# Maturing an Antibody Against an Lrp/AsnC Family Regulator

The target is an Lrp/AsnC family transcriptional regulator from Paracoccaceae, and the binder is an antibody Fv with a heavy and a light chain.

Target sequence: MTCVFVQFRCTPGQTYAVANAIWDREVVSELYSTSGEFDLIAKVYIPDEADVGHYLSERLFDIPGIQRTLTTMTFKAF

Starting design: VH: EVQLQQSGAELVRPGASVKLSCTASGFTSTYFYIHWVKQRPEQGLEWIGRILFGSGSTEYDPSFQGKATITADTSSNTAYLELSSLTSEDTAVYYCTRRERFLPGVFAYWGQGTSVTVSS VL: DIQMTQSPASLSASVGETVTITCRASGNIDDFLAWYQQKQGKSPQLLVYNADNLADGVPSRFSGSGSGTQYSLKINSLQPEDFGSYYCQHTLLSPPATFGGGTKLEVK

A model of the two together, with the target as the first chain:
């Protein structure tokens, strides 16, 4: 399993609705609201053989209310 | 309150097909998964697959590919499990189940189960 | 895929005894583990999530523990309603969902 973090910028006023939709897709292990340029951050475990971009776009990126995303790849947990 | 109501017991002959139903009630979103789980007599739980309401997208355990077909009717919040070419190995209780939002991966909501008996 | 090995497959015990059921994952699951109870003729019900958190309404005589690949469910002072089957499950979200083989707890 590869661990990645995904940040979401949401349409103003829709952050909680987007968060619930993200949960219902059964993709994220953790999800938090954040301050700054993004409204949500998620922790996602992805199968090692999967294409990360395709895996996320198939499962998350069609949710209404997402304006942009930032995916941060990880290499090693300490 | 989320509830899952399953269709009644089935007695079927080998080689036939059967279609089971699972109706979700309570507050739900447009997009959510229903999962199907098999339990043979005196055996453990086997995950069959899932369907995403709203899109119709499905995923199956490889051992159920070709045996099971999962569909949904979003207007009635009902998922279906069709089992084809039935054999004695298909005799089992079949559960539908749904995960909890804030407990990732946990199956918190279960239907009552549907008994399928395959006999000649 | 991560496989779950549960032991023992069956266990006989008397009311008032303390029992422990174990579950081993084939790889690290980082406390993403649930325990379910299934009484005869009923659907499974959640007991423990995230390895050591009791679900709402579960008596404190149940406890979960472990980390990494090794996990346990302990039942202190068995009650008559505790007999039935128990399953572990890793709660990682990548399909397929994987259950342990189960433990049948019977009255002696």
């Amino acid at each position: 399993m590869t661990c990645v973090f995904v940040q979401f910028r949401c349409t103003p006023g829709q952050t909680y609705a987007v968060a619930n939709a993200i949960w219902d897709r059964e993709v994220v292990s953790e999800l938090y609201s954040t301050s700054g340029e993004f409204d949500l951050i998620a922790k996602v475990y992805i199968p090692d053989e999967a294409d990360v971009g395709h895996y996320l776009s198939e499962r998350l990126f069609d949710i209404p209310g997402i304006q942009r995303t930032l995916t941060t790849m990880t290499f090693k947990a300490f | 309150e989320v509830q899952l109501q399953q269709s009644g017991a089935e007695l079927v002959r080998p080689g036939a097909s059967v279609k089971l139903s699972c109706t979700a009630s309570g507050f739900t979103s447009t997009y959510f998964y229903i999962h199907w789980v098999k339990q043979r007599p005196e055996q453990g739980l086997e995950w069959i697959g899932r369907i995403l309401f709203g899109s119709g997208s499905t995923e199956y355990d490889p051992s159920f590919q070709g045996k099971a077909t999962i569909t949904a009717d979003t207007s009635s919040n009902t998922a279906y499990l069709e089992l084809s070419s039935l054999t004695s190995e298909d005799t089992a209780v079949y559960y539908c189940t749904r995960r909890e939002r804030f407990l990732p991966g946990v199956f918190a909501y279960w239907g009552q189960g549907t008994s399928v008996t395959v006999s000649s | 895929d991560i496989q779950m090995t549960q032991s023992p497959a069956s266990l006989s015990a008397s009311v008032g005894e303390t029992v422990t059921i174990t579950c081993r994952a084939s790889g690290n699951i980082d406390d993403f583990l649930a325990w379910y109870q299934q009484k005869q003729g009923k659907s499974p019900q959640l007991l423990v999530y995230n390895a050591d958190n009791l679900a709402d309404g579960v008596p404190s005589r149940f406890s979960g523990s472990g980390s990494g690949t090794q996990y346990s469910l302990k039942i202190n002072s068995l009650q008559p309603e505790d007999f039935g089957s128990y399953y572990c499950q890793h709660t990682l979200l990548s399909p397929p969902a994987t259950f342990g083989g189960g433990t049948k707890l019977e009255v002696k």

Every structure and every effect described here is computed by a structural model; the effects are likely, but none has been verified by measurement. Residues are numbered sequentially along each chain.

## 1. Light D30V + S94I

The first mutant changes two light-chain residues of the starting design, D30V in CDR-L1 and S94I in CDR-L3. The pair is predicted to be beneficial, and it becomes the working design. Asp30 only grazes the target's Tyr45, whereas Val30 lies against it. Ser94 touches Pro47 alone; Ile94 also reaches Met1, Tyr45 and Ile46. The likely reason is that greasy side chains suit this largely hydrophobic patch, though the two swaps are not separated.

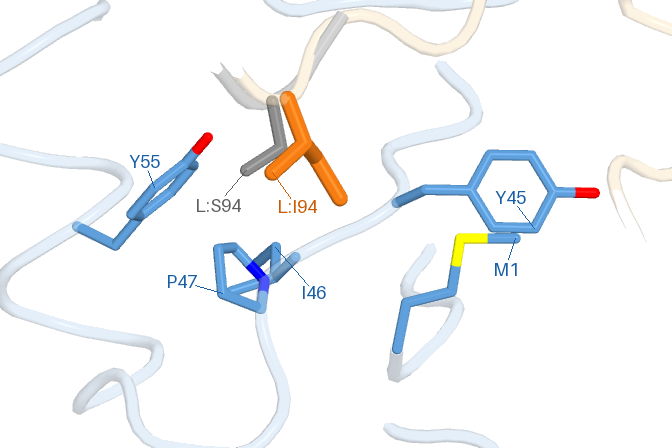
Light S94I beside the target's Met1, Tyr45, Ile46 and Pro47, with the old side chain in gray, the new one in orange and target residues in blue. Dashes in these pictures mark polar contacts in a single prediction; a bond that most other predictions lack is treated as absent in the text.

## 2. Heavy R101D + light F32H

This mutant joins R101D in CDR-H3 to F32H in CDR-L1. It is predicted to be strongly deleterious, so the working design stands. Heavy Arg101 lies against the target's Asn20 and Trp23 and forms a salt bridge with Asp24. Asp101 instead sets a negative charge near that same Asp24, and repulsion probably explains much of the loss. Light His32 keeps Tyr45 but gives up Phe32's contact with Ser29, so it may contribute too.

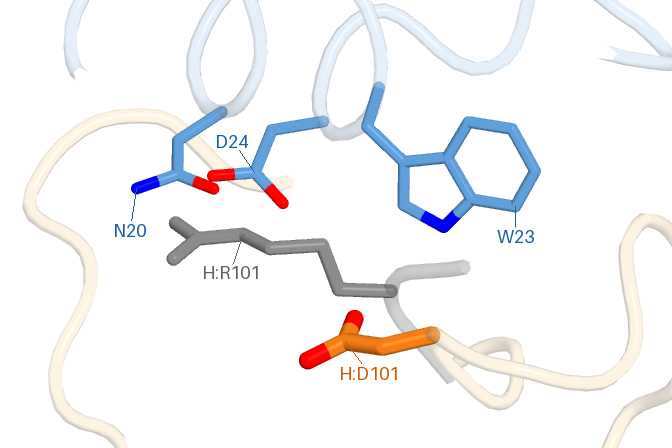
Heavy R101D near the target's Asn20, Trp23 and Asp24.

## 3. Heavy Y31N + light V30D

Here Y31N in CDR-H1 is paired with V30D in CDR-L1, which restores the starting residue. The mutant comes out behind in the prediction and is not kept. Heavy Tyr31 covers the target's Arg25, while the smaller Asn31 merely brushes Asp24. On the light chain, Asp30 slips back to a marginal touch on Tyr45, where Val30 had packed. Lost contact area on both chains plausibly accounts for the result, but the shares are unknown.

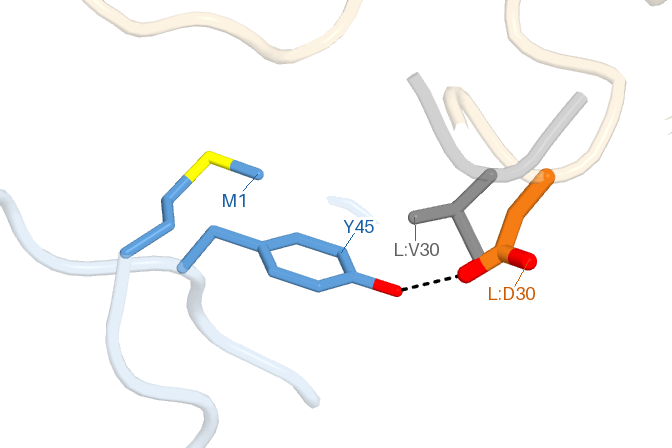
Light V30D near the target's Met1 and Tyr45.

## 4. Heavy F27W + E59R

Both swaps are on the heavy chain: F27W in CDR-H1 and E59R in CDR-H2. Together they are predicted to be damaging, and the working design stays as it was. Neither original residue does much: Phe27 skims the target's Asp24, and Glu59 sits at the margin of the target's Arg59. Trp27 and Arg59 of the heavy chain hold no steady contact at all. Such small losses do not really explain the drop.

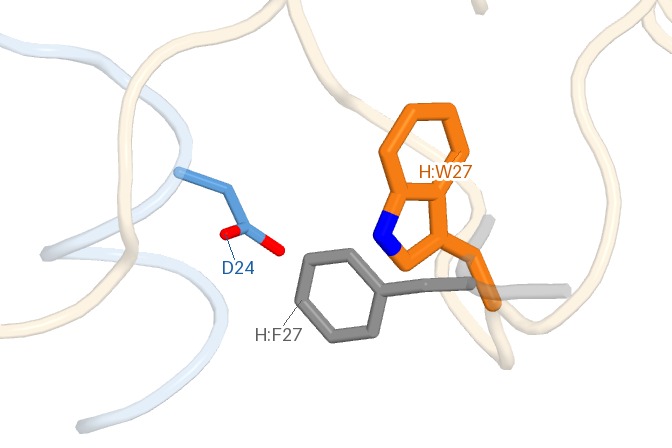
Heavy F27W near the target's Asp24.

## 5. Heavy Y33W + R101V + light L93M

This mutant combines Y33W in CDR-H1, R101V in CDR-H3 and L93M in CDR-L3. It is predicted to be deleterious and is set aside. Heavy Trp33 still covers the target's Arg25 and Glu26, and its side chain adds a hydrogen bond to the backbone of Arg25. Heavy Val101 keeps Trp23 but loses Asn20 and the salt bridge with Asp24. Light Met93 holds Glu26 and Val27 but lets go of Val28. The missing charge pair at Asp24 is a reasonable suspect, since uncharged valine cannot replace it.

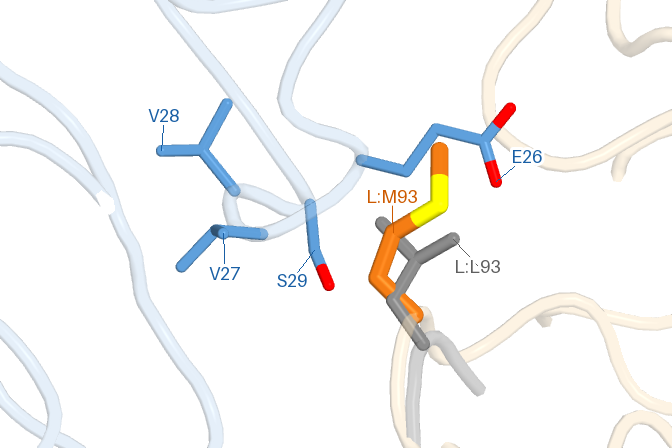
Light L93M beside the target's Glu26, Val27 and Val28.

## 6. Heavy R101H + light L93Y

The swaps are R101H in CDR-H3 and L93Y in CDR-L3, and the mutant falls far behind in the prediction. The working design carries on. Heavy His101 makes hydrogen bonds to the target's Asn20 and Asp24 but loses the salt bridge and the contact with Trp23. Light Tyr93 leaves Glu26, Val27 and Val28 for Pro47, and neighboring Ile94 loses Met1 and Pro47. Bulky, polar-tipped tyrosine seems a poor stand-in for leucine here, although the heavy-chain swap may share the blame.

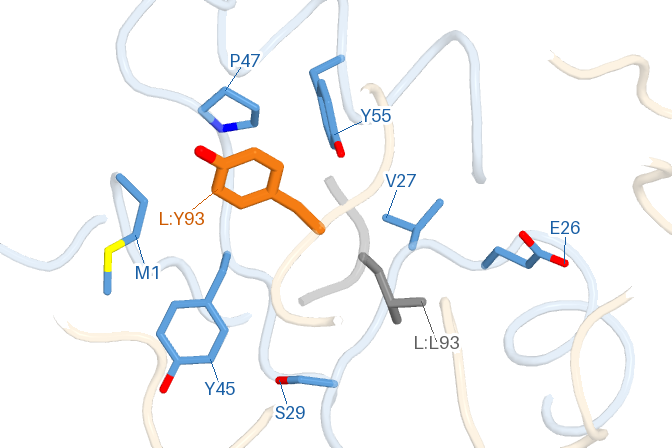
Light L93Y among target residues including Glu26, Val27 and Pro47.

## 7. Heavy P104R + light L92P + L93F

P104R in CDR-H3 joins L92P and L93F in CDR-L3. The combination is predicted to be highly damaging and goes no further. Heavy Pro104 sits on the target's Trp23 and Ser29; Arg104 touches them only in passing. Light Leu92 rests on Met1, a contact Pro92 drops. Light Phe93 actually gains neighbors, reaching Met1, Ser29 and Tyr45 as well as Val27 and Val28, but loses Glu26. More contacts at one position evidently do not rescue the mutant, and the contacts do not say which swap hurts most.

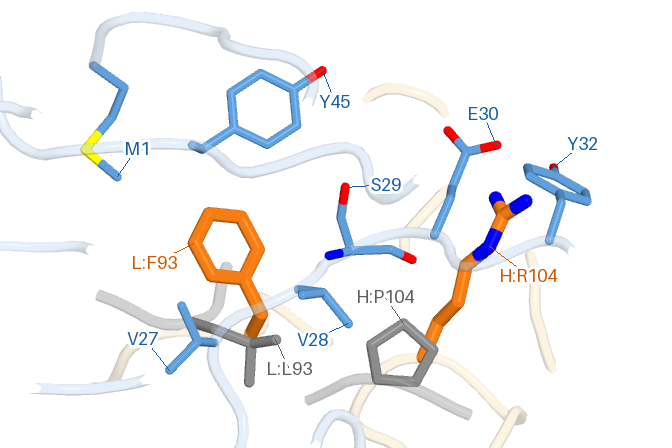
Light L93F and heavy P104R near the target's Met1, Val27, Val28 and Ser29.

## 8. Heavy R50E + light L93G

This mutant carries R50E in CDR-H2 and L93G in CDR-L3. It is predicted to be severely deleterious, leaving the working design unchanged. Heavy Arg50 forms a salt bridge with the target's Glu26, and Glu50 turns that attraction into a clash of like charges. Light Gly93, with no side chain to offer, abandons Glu26, Val27 and Val28. Charge reversal is probably a major cause, but the glycine cannot be cleared.

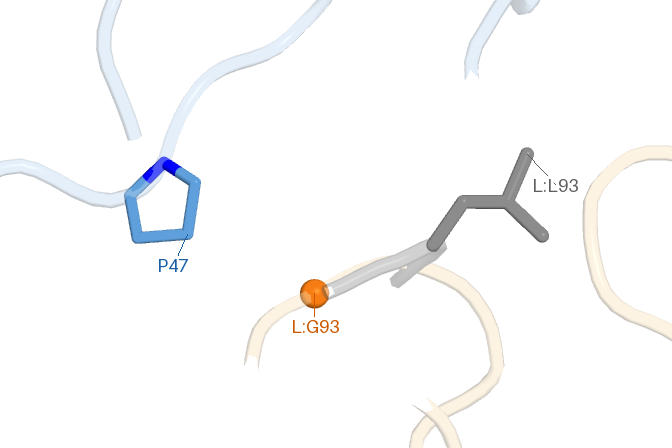
Light L93G near the target's Pro47, with the old binder laid onto the new pose.

## 9. Heavy S29Y + Y31V + R101T

All three swaps are on the heavy chain: S29Y and Y31V in CDR-H1, and R101T in CDR-H3. The mutant comes out far behind in the prediction, and nothing is carried forward. Ser29 gives a hydrogen bond to the target's Asp24, which Tyr29 does not replace. Val31 loses Tyr31's cover over Arg25 and just grazes Asp24. Thr101 keeps none of Arg101's contacts with Asn20, Trp23 and Asp24. Asp24 is left with little to answer its charge, which likely weighs heavily.

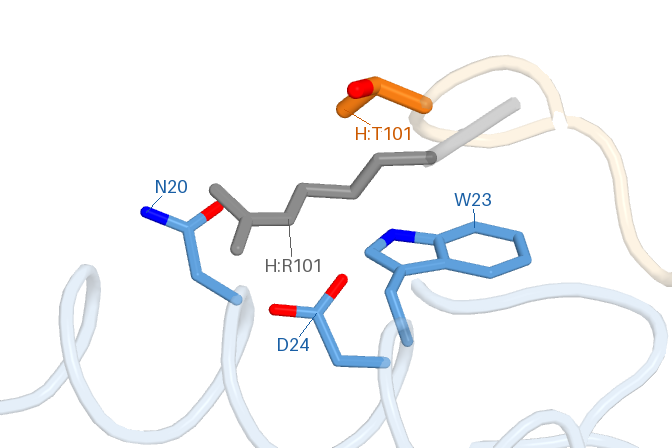
Heavy R101T near the target's Asn20, Trp23 and Asp24.

## 10. Heavy Y33I + F102G

Y33I in CDR-H1 is tried with F102G in CDR-H3. The pair is predicted to be neutral, so the working design is retained. Heavy Ile33 still lies against the target's Arg25 and Glu26, which suggests that a greasy side chain can do much of tyrosine's work there. Gly102, however, all but loses Trp23, and heavy Arg50 loses its salt bridge with Glu26. Why these losses cost so little is not clear from the contacts.

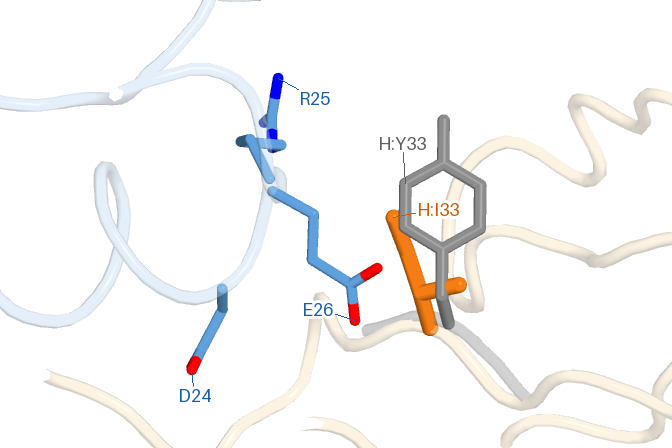
Heavy Y33I beside the target's Arg25 and Glu26.

## 11. Heavy S29K + F102M + light L93H

This mutant brings together S29K in CDR-H1, F102M in CDR-H3 and L93H in CDR-L3. It is predicted to be strongly damaging and is dropped. Heavy Lys29 loses the hydrogen bond to the target's Asp24 and, despite its positive charge, finds no steady partner. Met102 still covers Trp23. Light His93 keeps Glu26 and Val27, and its side chain hydrogen-bonds to the backbone of Val28. Putting a polar ring where leucine was may be costly, but the contacts alone do not account for so large a fall.

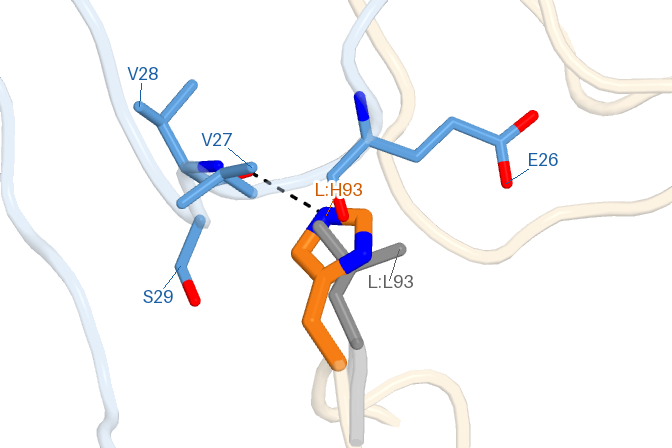
Light L93H beside the target's Glu26, Val27 and Val28.

## 12. Heavy F27M + F102Y + P104M

Three heavy-chain swaps, F27M in CDR-H1 with F102Y and P104M in CDR-H3, are predicted to be tolerated, with no clear change either way. The working design is kept. Met27 gives up only a slight touch on the target's Asp24. Tyr102 stays on Trp23 and adds a hydrogen bond to Asn20, while Met104 loses Trp23 and barely holds Ser29. The gain at 102 may offset the loss at 104.

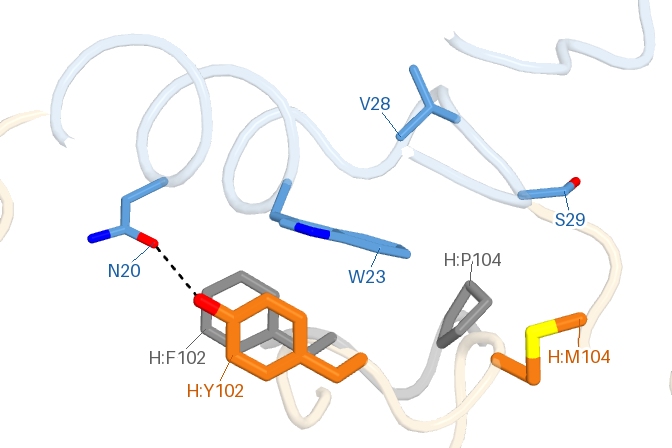
Heavy F102Y and P104M near the target's Asn20, Trp23 and Ser29.

## 13. Heavy P104A + light V30D + F32K

P104A in CDR-H3 is combined with V30D and F32K in CDR-L1. The mutant comes out ahead in the prediction and becomes the new working design. Heavy Ala104 has no steady contact, whereas Pro104 sat on the target's Trp23 and Ser29. On the light chain, Asp30 now forms a salt bridge with Lys43 and a hydrogen bond to Tyr45, and Lys32 pairs with Glu30 while still covering Tyr45. Two new opposite-charge pairs probably outweigh the lost packing, though no swap is tested alone.

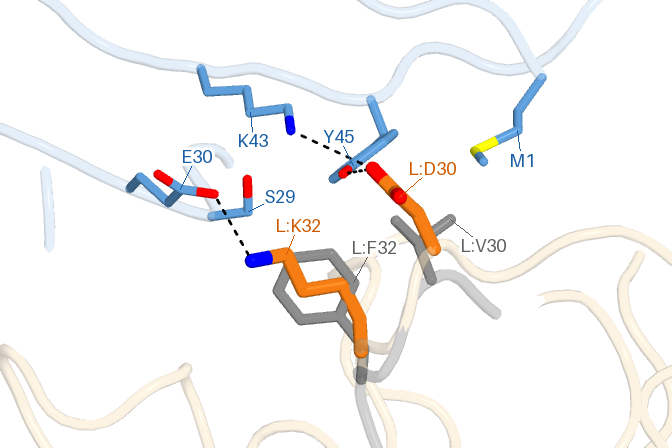
Light V30D and F32K near the target's Glu30, Lys43 and Tyr45.

## 14. Heavy R101D + light I29T

R101D in CDR-H3 returns, now with I29T in CDR-L1. Against the new working design it is predicted to be severely deleterious and is rejected. Heavy Arg101 bridges to the target's Asp24 and touches Asn20; Asp101 rests on Trp23 but again faces Asp24 with like charge. Light Ile29 only skims Met1, and Thr29 loses even that. Repulsion at Asp24 is the likelier culprit, as in the earlier mutant with this swap.

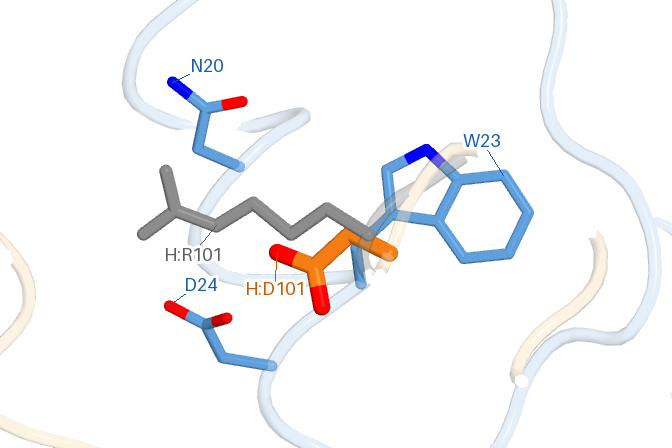
Heavy R101D near the target's Asn20, Trp23 and Asp24.

## 15. Heavy F102R + light D31N + L92F

F102R in CDR-H3 is joined by D31N in CDR-L1 and L92F in CDR-L3. The mutant lands far behind in the prediction, and the working design holds. Heavy Phe102 lies on the target's Asn20 and Trp23; Arg102 keeps neither. Light residue 31 has no steady contact before or after, and Phe92 covers Met1 and Tyr45 just as Leu92 does. Losing an aromatic side chain from Trp23 is the plainest explanation.

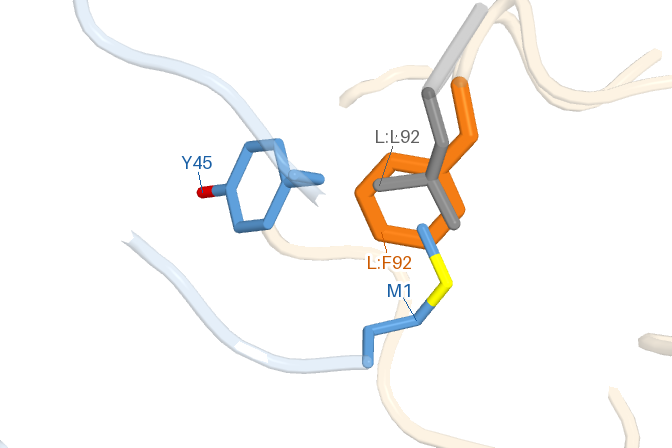
Light L92F beside the target's Met1 and Tyr45.

## 16. Heavy Y31W + F32N + light D30G

Y31W and F32N in CDR-H1 are combined with D30G in CDR-L1. The result is predicted to be strongly deleterious, so the working design is unchanged. Heavy Trp31 leaves the target's Arg25 for a glancing touch on Asp24, while Asn32 stays against Asp24 as Phe32 did. Light Gly30 loses the salt bridge with Lys43 and both contacts with Tyr45. Removing the negative charge beside Lys43 probably hurts, but the loss at 31 may matter as well.

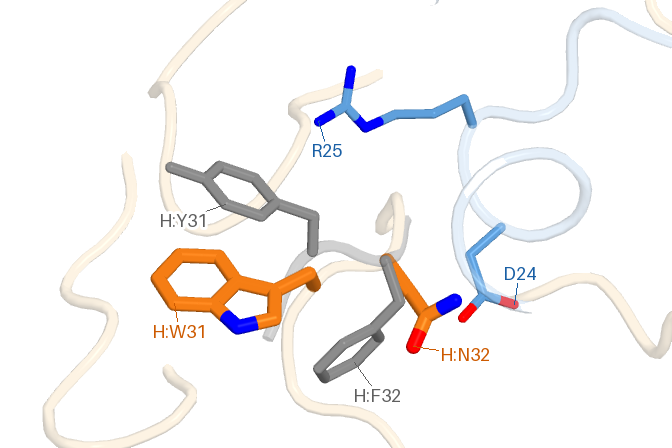
Heavy Y31W and F32N near the target's Asp24 and Arg25.

## The final design

The overall best is the mutant from trial 13. It differs from the starting design by heavy P104A and light F32K + S94I, with light Asp30 back in place, and it is predicted to be far better than the start.

Final design: VH: EVQLQQSGAELVRPGASVKLSCTASGFTSTYFYIHWVKQRPEQGLEWIGRILFGSGSTEYDPSFQGKATITADTSSNTAYLELSSLTSEDTAVYYCTRRERFLAGVFAYWGQGTSVTVSS VL: DIQMTQSPASLSASVGETVTITCRASGNIDDKLAWYQQKQGKSPQLLVYNADNLADGVPSRFSGSGSGTQYSLKINSLQPEDFGSYYCQHTLLIPPATFGGGTKLEVK

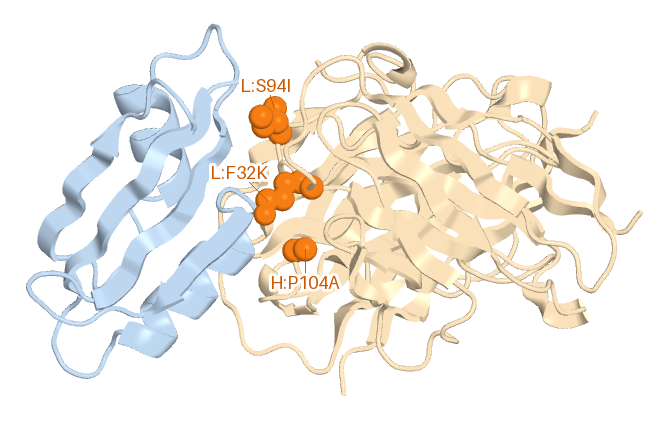
The whole final complex, with the target in pale blue, the binder in pale orange and the side chains that differ from the start as orange spheres.

## What this target wants from a binder

The predictions favor positive charge on the heavy chain facing the target's Asp24 and Glu26. Arg101 is the clearest case: Asp, Val, His and Thr all come out behind, always in company. Arg50 deserves the same care, since its reversal to Glu accompanies a large loss. Ser29 and Tyr31 also look worth keeping, as no mutant that changes either succeeds.

At heavy 102, a side chain that covers Trp23 is the sensible choice, with Tyr tolerated and Arg best avoided; the neutral mutant with Gly leaves some doubt. Heavy 33 accepts Ile in that same mutant, and heavy 104 appears able to give up its proline.

On the light chain, Leu93 is best left alone, because Met, Tyr, Phe, Gly and His all appear in losing mutants. Ile94 suits the patch around Tyr45, Ile46 and Pro47. Light 30 and 32 are best considered together: Asp30 with Lys32 answers Lys43 and Glu30, whereas Asp30 beside Phe32 shows no such salt bridge. The general lesson is to match charges at the polar edges, keep greasy side chains on the hydrophobic patch, and avoid placing like charges face to face.